Target, a HIT domain-containing protein: MEDCIFCKIIAGEIPSTKVYEDDDVVAFLDITQTTKGHTLVVPKKHYRNILAMTGEESAELFSKVPQIASKLVDKLHAKGMNILQNNEEIAGQTVFHTHIHLIPRYDENDGFIAKFTAHDYDLAEIAKQING

Starting design, a 76-residue minibinder: GYRRALNAIINAIAEVYKEPDVREALRRFRQVRERLRRFLRRMRRDGVSEKRAIFIDTEYVLRIVLQLVRDYEAMQ

Modelled complex:
């Protein structure tokens, strides 16, 4: 068993406020509550992040997301939802156990802010580098 | 390093949670709370940025312990 906080929560060794659980996945309320109902959907098996998972492993995890997200939006009367999954520290990952953030949205001042900055990159050059 | 130290604290939280005596568990959770506060102060003195994952994770764990302290206080 890994020493990470989410592994301890999954094992019941540290308590959490669960909103969904099956054999492969658990969802519990994030302690910070960036917005009301901020939830983490977590595979019970420890992976560092999605870059360490196969397509089949990630499909199993993400297959649970629509029903959990829809229930949160319905029960909390949210107007929308941001869903994000961060990979590595530079992208905002802090706990190195795969987790999907479900962040219910109510208005522009609810606690979640996303910022995107445009750049003038050459798309053909980028595509060539990726496609090789 | 810092990650190993945080993992040791996480293990200590799990051990305290096994304690059946509410007053003793509360005493120990309060000790863990102070251990985390000292750890955060040490990281600040060492120049660890508050934007680093280790710092943010430590604050996250502290929030969990703060809630545990409140929960156990309510049980008395």

Binder helices 1 and 3 cover a hydrophobic patch formed by target Ile5, Phe6, Ile14, Pro15 and Ile31, bordered by target Asp3, Lys8, Glu13 and Asp30. The start of helix 3 and the preceding loop meet target Glu89, Thr94, Val95 and Phe96. Structures and binding outcomes alike are computer predictions, not measurements. Residues belong to the binder unless labelled as the target's.

## Mutant 1

This mutant has valine in place of Ala14, glutamate in place of Asp57, tyrosine in place of Ile64 and phenylalanine in place of Leu68. Originally, Ala14 touches target Glu13, Asp57 hydrogen-bonds to target Thr94 and the Val95 backbone, Ile64 meets target Ile5 and Ile31, and Leu68 rests on target Pro15.

Predicted binding is improved, and this becomes the parent for further substitutions. Val14 adds target Lys8 and Ile14, Tyr64 adds target Ile9, and Phe68 adds target Ile14. Glu57 touches target Val95 but loses both hydrogen bonds. Fuller coverage of the hydrophobic patch may explain the gain, though no substitution is isolated.

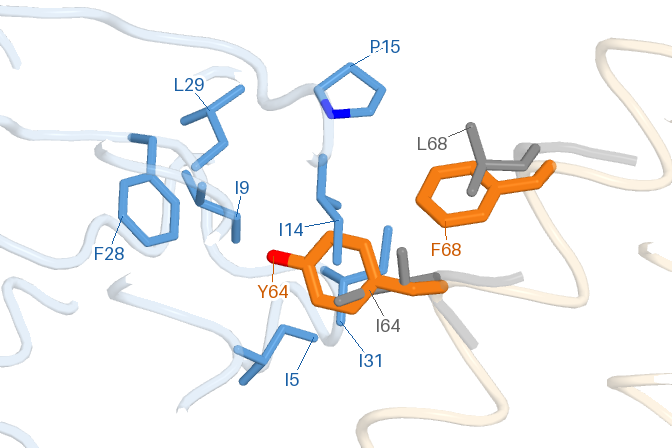
Tyrosine and phenylalanine (orange) replace Ile64 and Leu68 (gray) near target Ile5, Ile9, Ile14 and Pro15 (blue). The close-ups each come from a single predicted structure, whose polar contacts are dashed; the text follows the consensus of the predictions, so the two can differ.

## Mutant 2

Leucine stands in place of Ile10, Arg52 and Gln67, and phenylalanine in place of Lys51. Ile10 contacts target Ile5 and Lys8, while Arg52 forms a salt bridge with target Glu89. Lys51 and Gln67 only graze target Glu89 and Ile31, respectively.

The calculation strongly disfavors this mutant and cannot place it reliably. Removing two positive charges near target Glu89 may contribute.

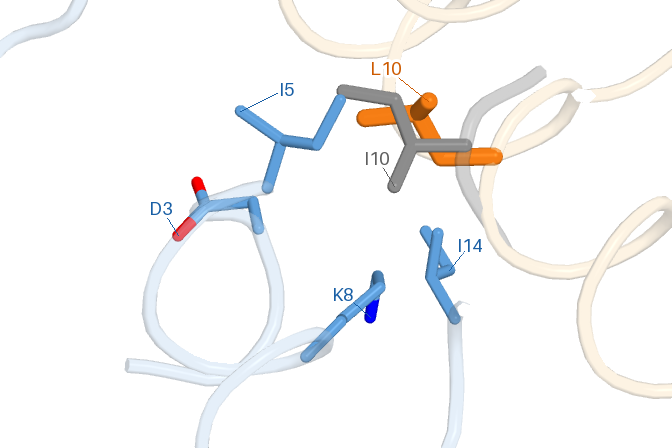
Leucine replaces Ile10 near target Ile5 and Lys8.

## Mutant 3

Helix 3 receives lysine in place of Ile56, which lies against target Thr94.

The mutant is superior by the score and becomes the parent. Lys56 still touches target Thr94. Tyr60 gains target Val95 and Gln67 gains target Ile31, while Ala53 loses its backbone hydrogen bond to target Glu89. These shifts do not clearly explain the gain, though lysine may suit this polar edge.

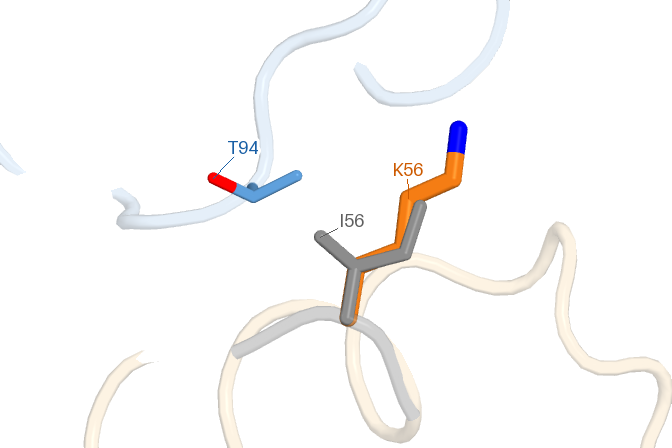
Lysine replaces Ile56 beside target Thr94.

## Mutant 4

Asparagine goes in place of Tyr60, which contacts target Phe6, Ile31 and Val95 and hydrogen-bonds to target Asp30.

Predicted binding is reduced, so tyrosine stays. Asn60 reaches only target Ile31, and is probably too short to replace either the ring's packing or the hydroxyl's bond.

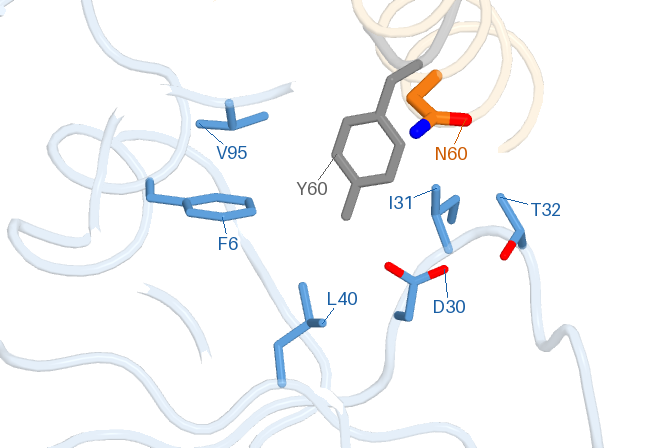
Asparagine replaces Tyr60 near target Phe6, Asp30, Ile31 and Val95.

## Mutant 5

The substitution is alanine in place of Arg63, a helix 3 residue touching target Ile31.

It is predicted to be harmless but is not adopted. Ala63 keeps that contact, suggesting that arginine's length and charge add little.

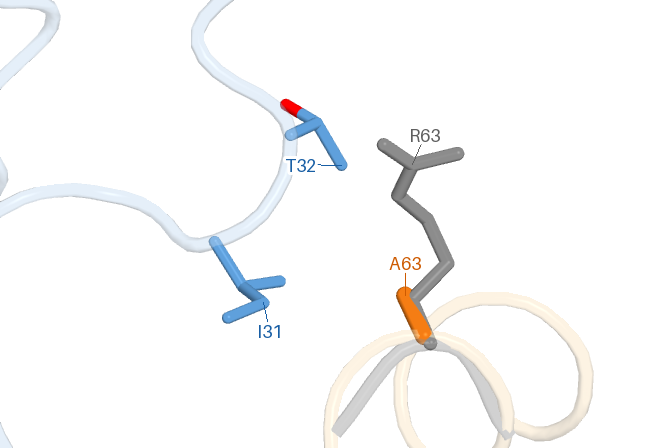
Alanine replaces Arg63 near target Ile31 and Thr32.

## Mutant 6

Helix 2 carries glutamate in place of Asp46, which has no stable target contact.

Predicted binding is essentially unchanged, and the parent stands. Glu46 keeps the charge and likewise stays clear of the target.

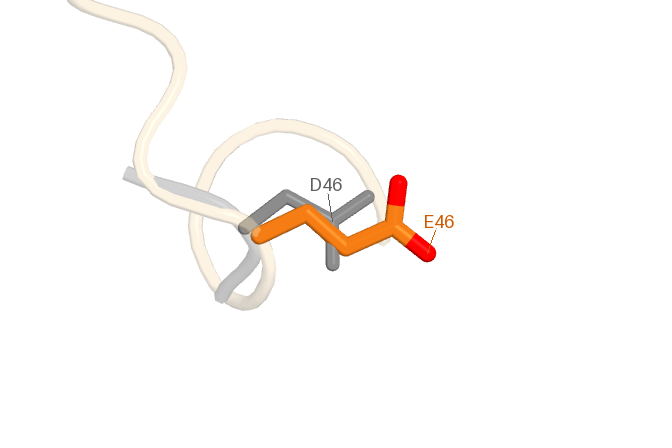
Glutamate replaces Asp46, with no target residue nearby.

## Mutant 7

The substitutions are leucine in place of Tyr17, valine in place of Lys56, glutamine in place of Glu57 and isoleucine in place of Tyr64. The first three parent residues touch target Pro15, Thr94 and Val95, respectively, and Tyr64 spans target Ile5, Ile9 and Ile31.

This combination is far inferior by the score. Leu17 adds target Ile14, Val56 retains target Thr94, and Gln57 hydrogen-bonds to that threonine's backbone, but Ile64 keeps only target Ile31. Thinner hydrophobic packing and loss of the favored Lys56 are both plausible causes.

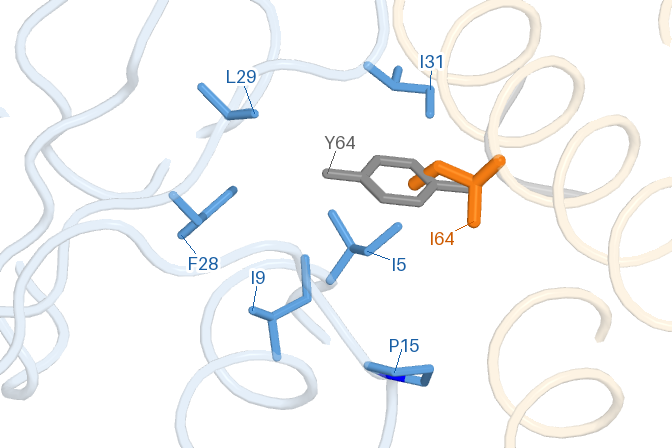
Isoleucine replaces Tyr64 near target Ile5, Ile9 and Ile31.

## Mutant 8

Helix 1 has arginine in place of Lys18, which makes no lasting target contact.

The calculation has no real preference, so lysine remains. Arg18 brushes target Glu13, apparently too lightly to matter.

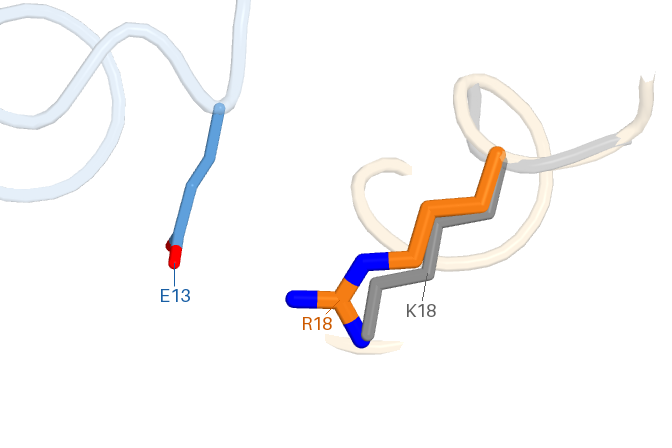
Arginine replaces Lys18 near target Glu13.

## Mutant 9

This mutant combines leucine in place of Ile10, glycine in place of Tyr17, lysine in place of Arg52 and glutamate in place of Ala53. In the parent, Ile10 meets target Ile5 and Lys8, Tyr17 target Pro15, Arg52 target Glu89, and Ala53 target Glu89 and Phe96.

Together the substitutions are predicted to weaken binding. Leu10 and Lys52 preserve their contacts, but Gly17 loses target Pro15 and Glu57 loses target Val95. Glu53 gains a backbone hydrogen bond to target Glu89 while bringing like charges together. Repulsion, lost packing and glycine's poor helix propensity could each contribute.

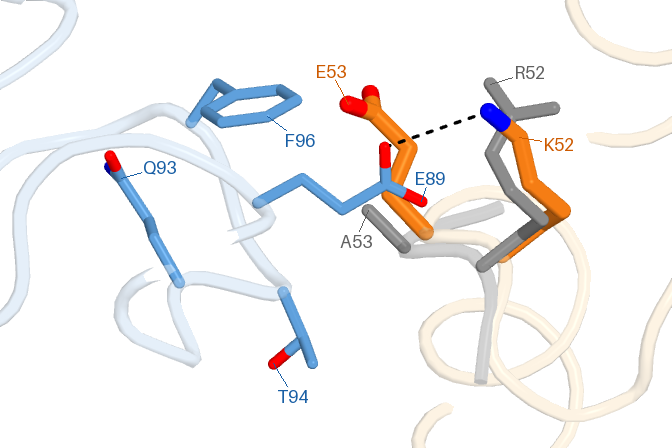
Glutamate and lysine replace Ala53 and Arg52 near target Glu89 and Phe96.

## Mutant 10

Leucine is put in place of the binder's Ile9, a helix 1 residue without regular target contact.

The mutant is about equal by the score and is not retained. Leu9 also lies outside the interface, which probably explains the tolerance.

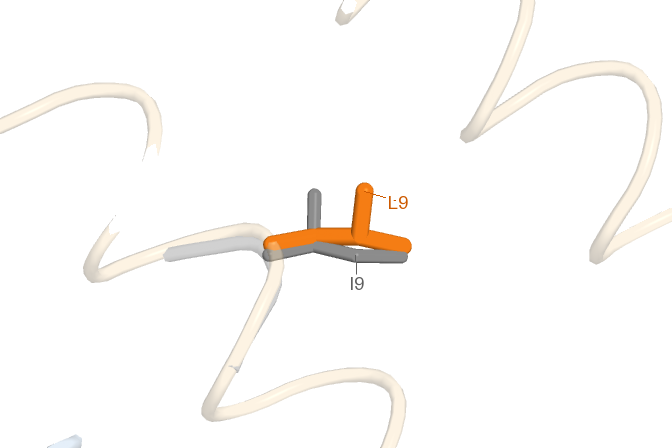
Leucine replaces binder Ile9, with no target residue nearby.

## Mutant 11

Helix 2 takes leucine in place of Phe39, which lies off the interface.

Predicted binding stays about the same, and the parent is kept. Leu39 does not engage the target either. Ala53 regains its backbone hydrogen bond to target Glu89, without evident benefit.

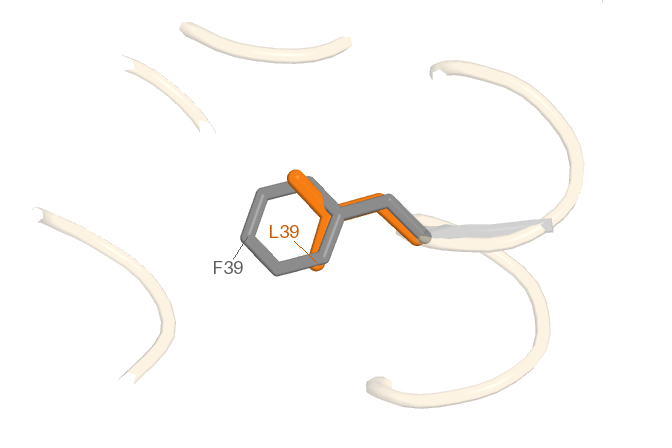
Leucine replaces Phe39, with no target residue in view.

## Mutant 12

Here lysine is in place of Arg3, methionine in place of Val14, and histidine in place of both Tyr60 and Arg63. Arg3 skims target Phe96, and Val14 contacts target Lys8, Glu13 and Ile14. Tyr60 bonds to target Asp30 amid hydrophobic contacts, and Arg63 touches target Ile31.

The set is predicted to be very harmful, and no dependable binding geometry emerges. Losing Tyr60 is a likely factor, given mutant 4, but the other substitutions may share responsibility.

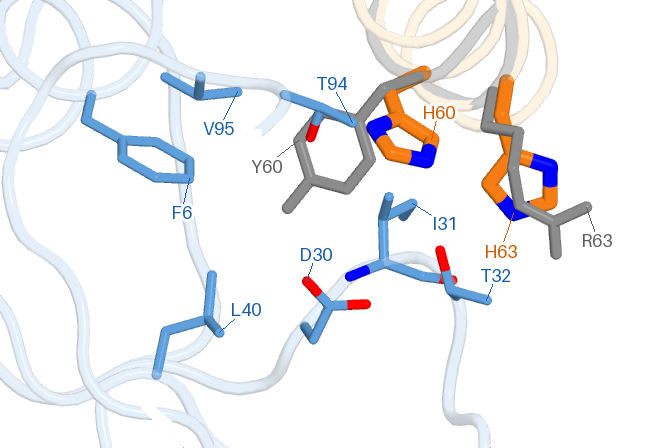
Histidines replace Tyr60 and Arg63, overlaid on the parent's pose near target Asp30 and Ile31.

## Mutant 13

Arginine appears in place of Ile10 and Phe68, proline in place of Ala53, and phenylalanine in place of Tyr64. Between them, Ile10, Tyr64 and Phe68 cover target Ile5, Ile9, Ile14, Pro15 and Ile31, while Ala53 adjoins target Glu89 and Phe96.

Predicted binding is greatly reduced, with the complex too uncertain to assign contacts. Charged arginines probably suit the hydrophobic patch poorly, and proline may alter the start of helix 3.

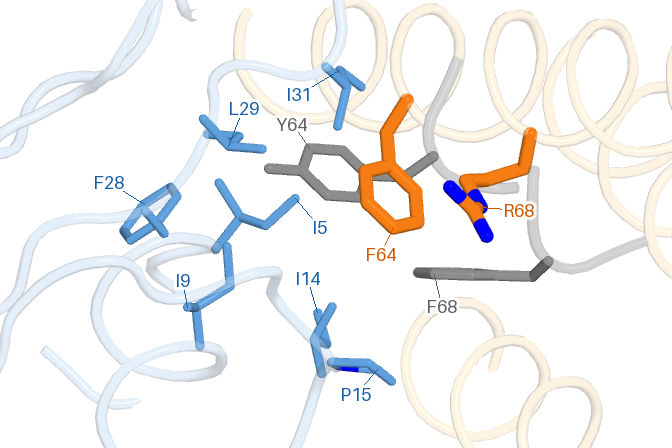
Phenylalanine and arginine replace Tyr64 and Phe68 near target Ile9, Ile14 and Pro15.

## Mutant 14

The mutant carries lysine in place of Arg52, threonine in place of Glu57, leucine in place of Tyr64 and tyrosine in place of Phe68. Arg52 pairs with target Glu89, and Glu57 touches target Val95. Tyr64 covers target Ile5, Ile9 and Ile31, and Phe68 covers target Ile14 and Pro15.

It is heavily disfavored by the calculation. The salt bridge survives, and Thr57 and Tyr68 hydrogen-bond to the target backbone at Thr94 and Pro15. However, Leu64 loses target Ile5 and Ile9, Tyr68 loses target Ile14, and Tyr60 loses target Val95 and its bond to target Asp30. The new bonds apparently cannot offset these losses.

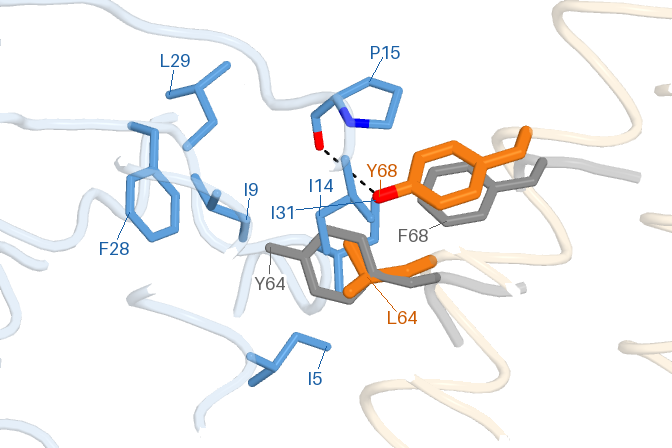
Leucine and tyrosine replace Tyr64 and Phe68 near target Ile5, Ile9 and Pro15.

## Mutant 15

Leucine is introduced in place of Asn7 and Ala53, tryptophan in place of Ile10, and lysine in place of Tyr60. Asn7 touches target Asp3, Ala53 target Glu89 and Phe96, and Ile10 target Ile5 and Lys8. Tyr60 sits among target Phe6, Asp30, Ile31 and Val95.

These changes are predicted to weaken binding sharply, leaving no trustworthy model of the complex. Crowding at positions 10 and 53, or loss of the Tyr60 ring, could be responsible.

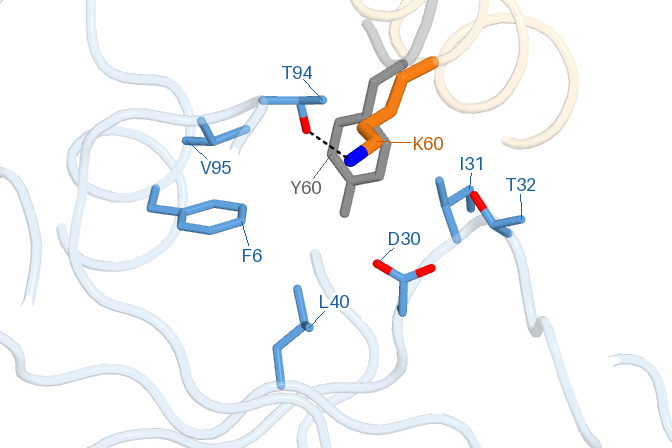
Lysine replaces Tyr60 near target Phe6, Asp30 and Val95.

## Mutant 16

The only substitution is lysine in place of Arg52, the loop residue salt-bridged to target Glu89.

Predicted binding is effectively unchanged, and arginine stays. Lys52 forms the same bridge, suggesting that either positive side chain serves.

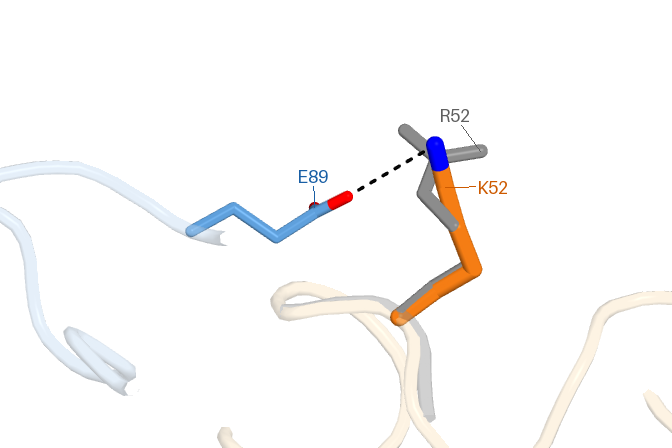
Lysine replaces Arg52 beside target Glu89.

## Mutant 17

This mutant has glutamine in place of Asn11, threonine in place of Val14, glycine in place of Glu57 and leucine in place of Phe68. Asn11 hydrogen-bonds to target Asp3 and Lys8, and Val14 meets target Lys8, Glu13 and Ile14. Glu57 touches target Val95, and Phe68 target Ile14 and Pro15.

By the score, it is greatly inferior. Thr14 keeps valine's contacts, but Gln11 bonds only to target Lys8, Gly57 merely grazes target Thr94, and Leu68 loses target Ile14. These losses may accumulate, and glycine may also loosen helix 3.

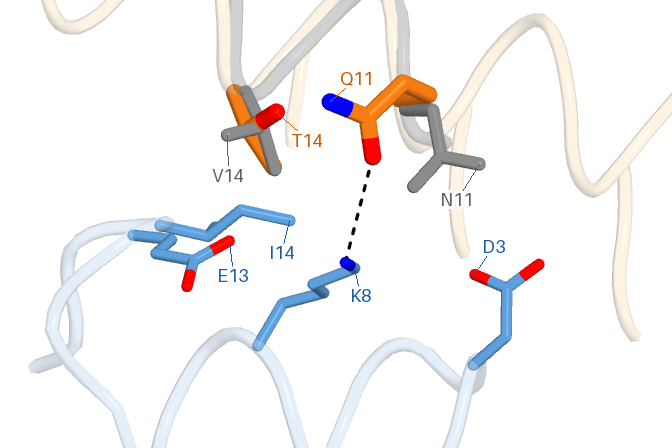
Threonine and glutamine replace Val14 and Asn11 near target Asp3, Lys8, Glu13 and Ile14.

## Final design and target preferences

The best design is mutant 3, with predicted binding far above that of the start. It carries Val14, Lys56, Glu57, Tyr64 and Phe68.

Final sequence: GYRRALNAIINAIVEVYKEPDVREALRRFRQVRERLRRFLRRMRRDGVSEKRAIFKETEYVLRYVLQFVRDYEAMQ

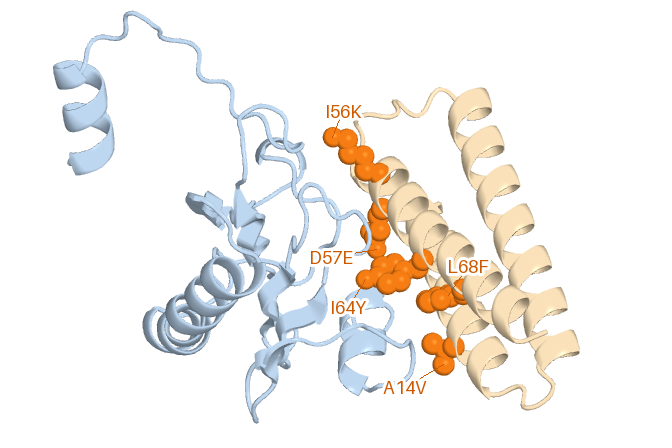
The final complex shows the target in pale blue, the binder in pale orange and the substituted side chains as orange spheres.

The predictions favor aromatic residues along helix 3. Tyr60, supported by a single substitution, combines packing with a hydrogen bond to target Asp30. Tyr64 covers target Ile5, Ile9 and Ile31, and Phe68 covers target Ile14 and Pro15, although both are tested only in combinations. On helix 1, Ile10, Ile13, Val14 and Tyr17 complete the nonpolar face, while Asn11 bonds to its charged rim.

Near target Glu89 and Thr94, the calculation accepts arginine or lysine at position 52 and prefers lysine to isoleucine at 56. It disfavors asparagine at 60. With less certain attribution, it also disfavors aliphatic residues at 64, charges on the hydrophobic patch, an acid at 53 and glycine in the contacting helices. The substitutions tried singly at binder positions 9, 18, 39, 46 and 63 make little predicted difference.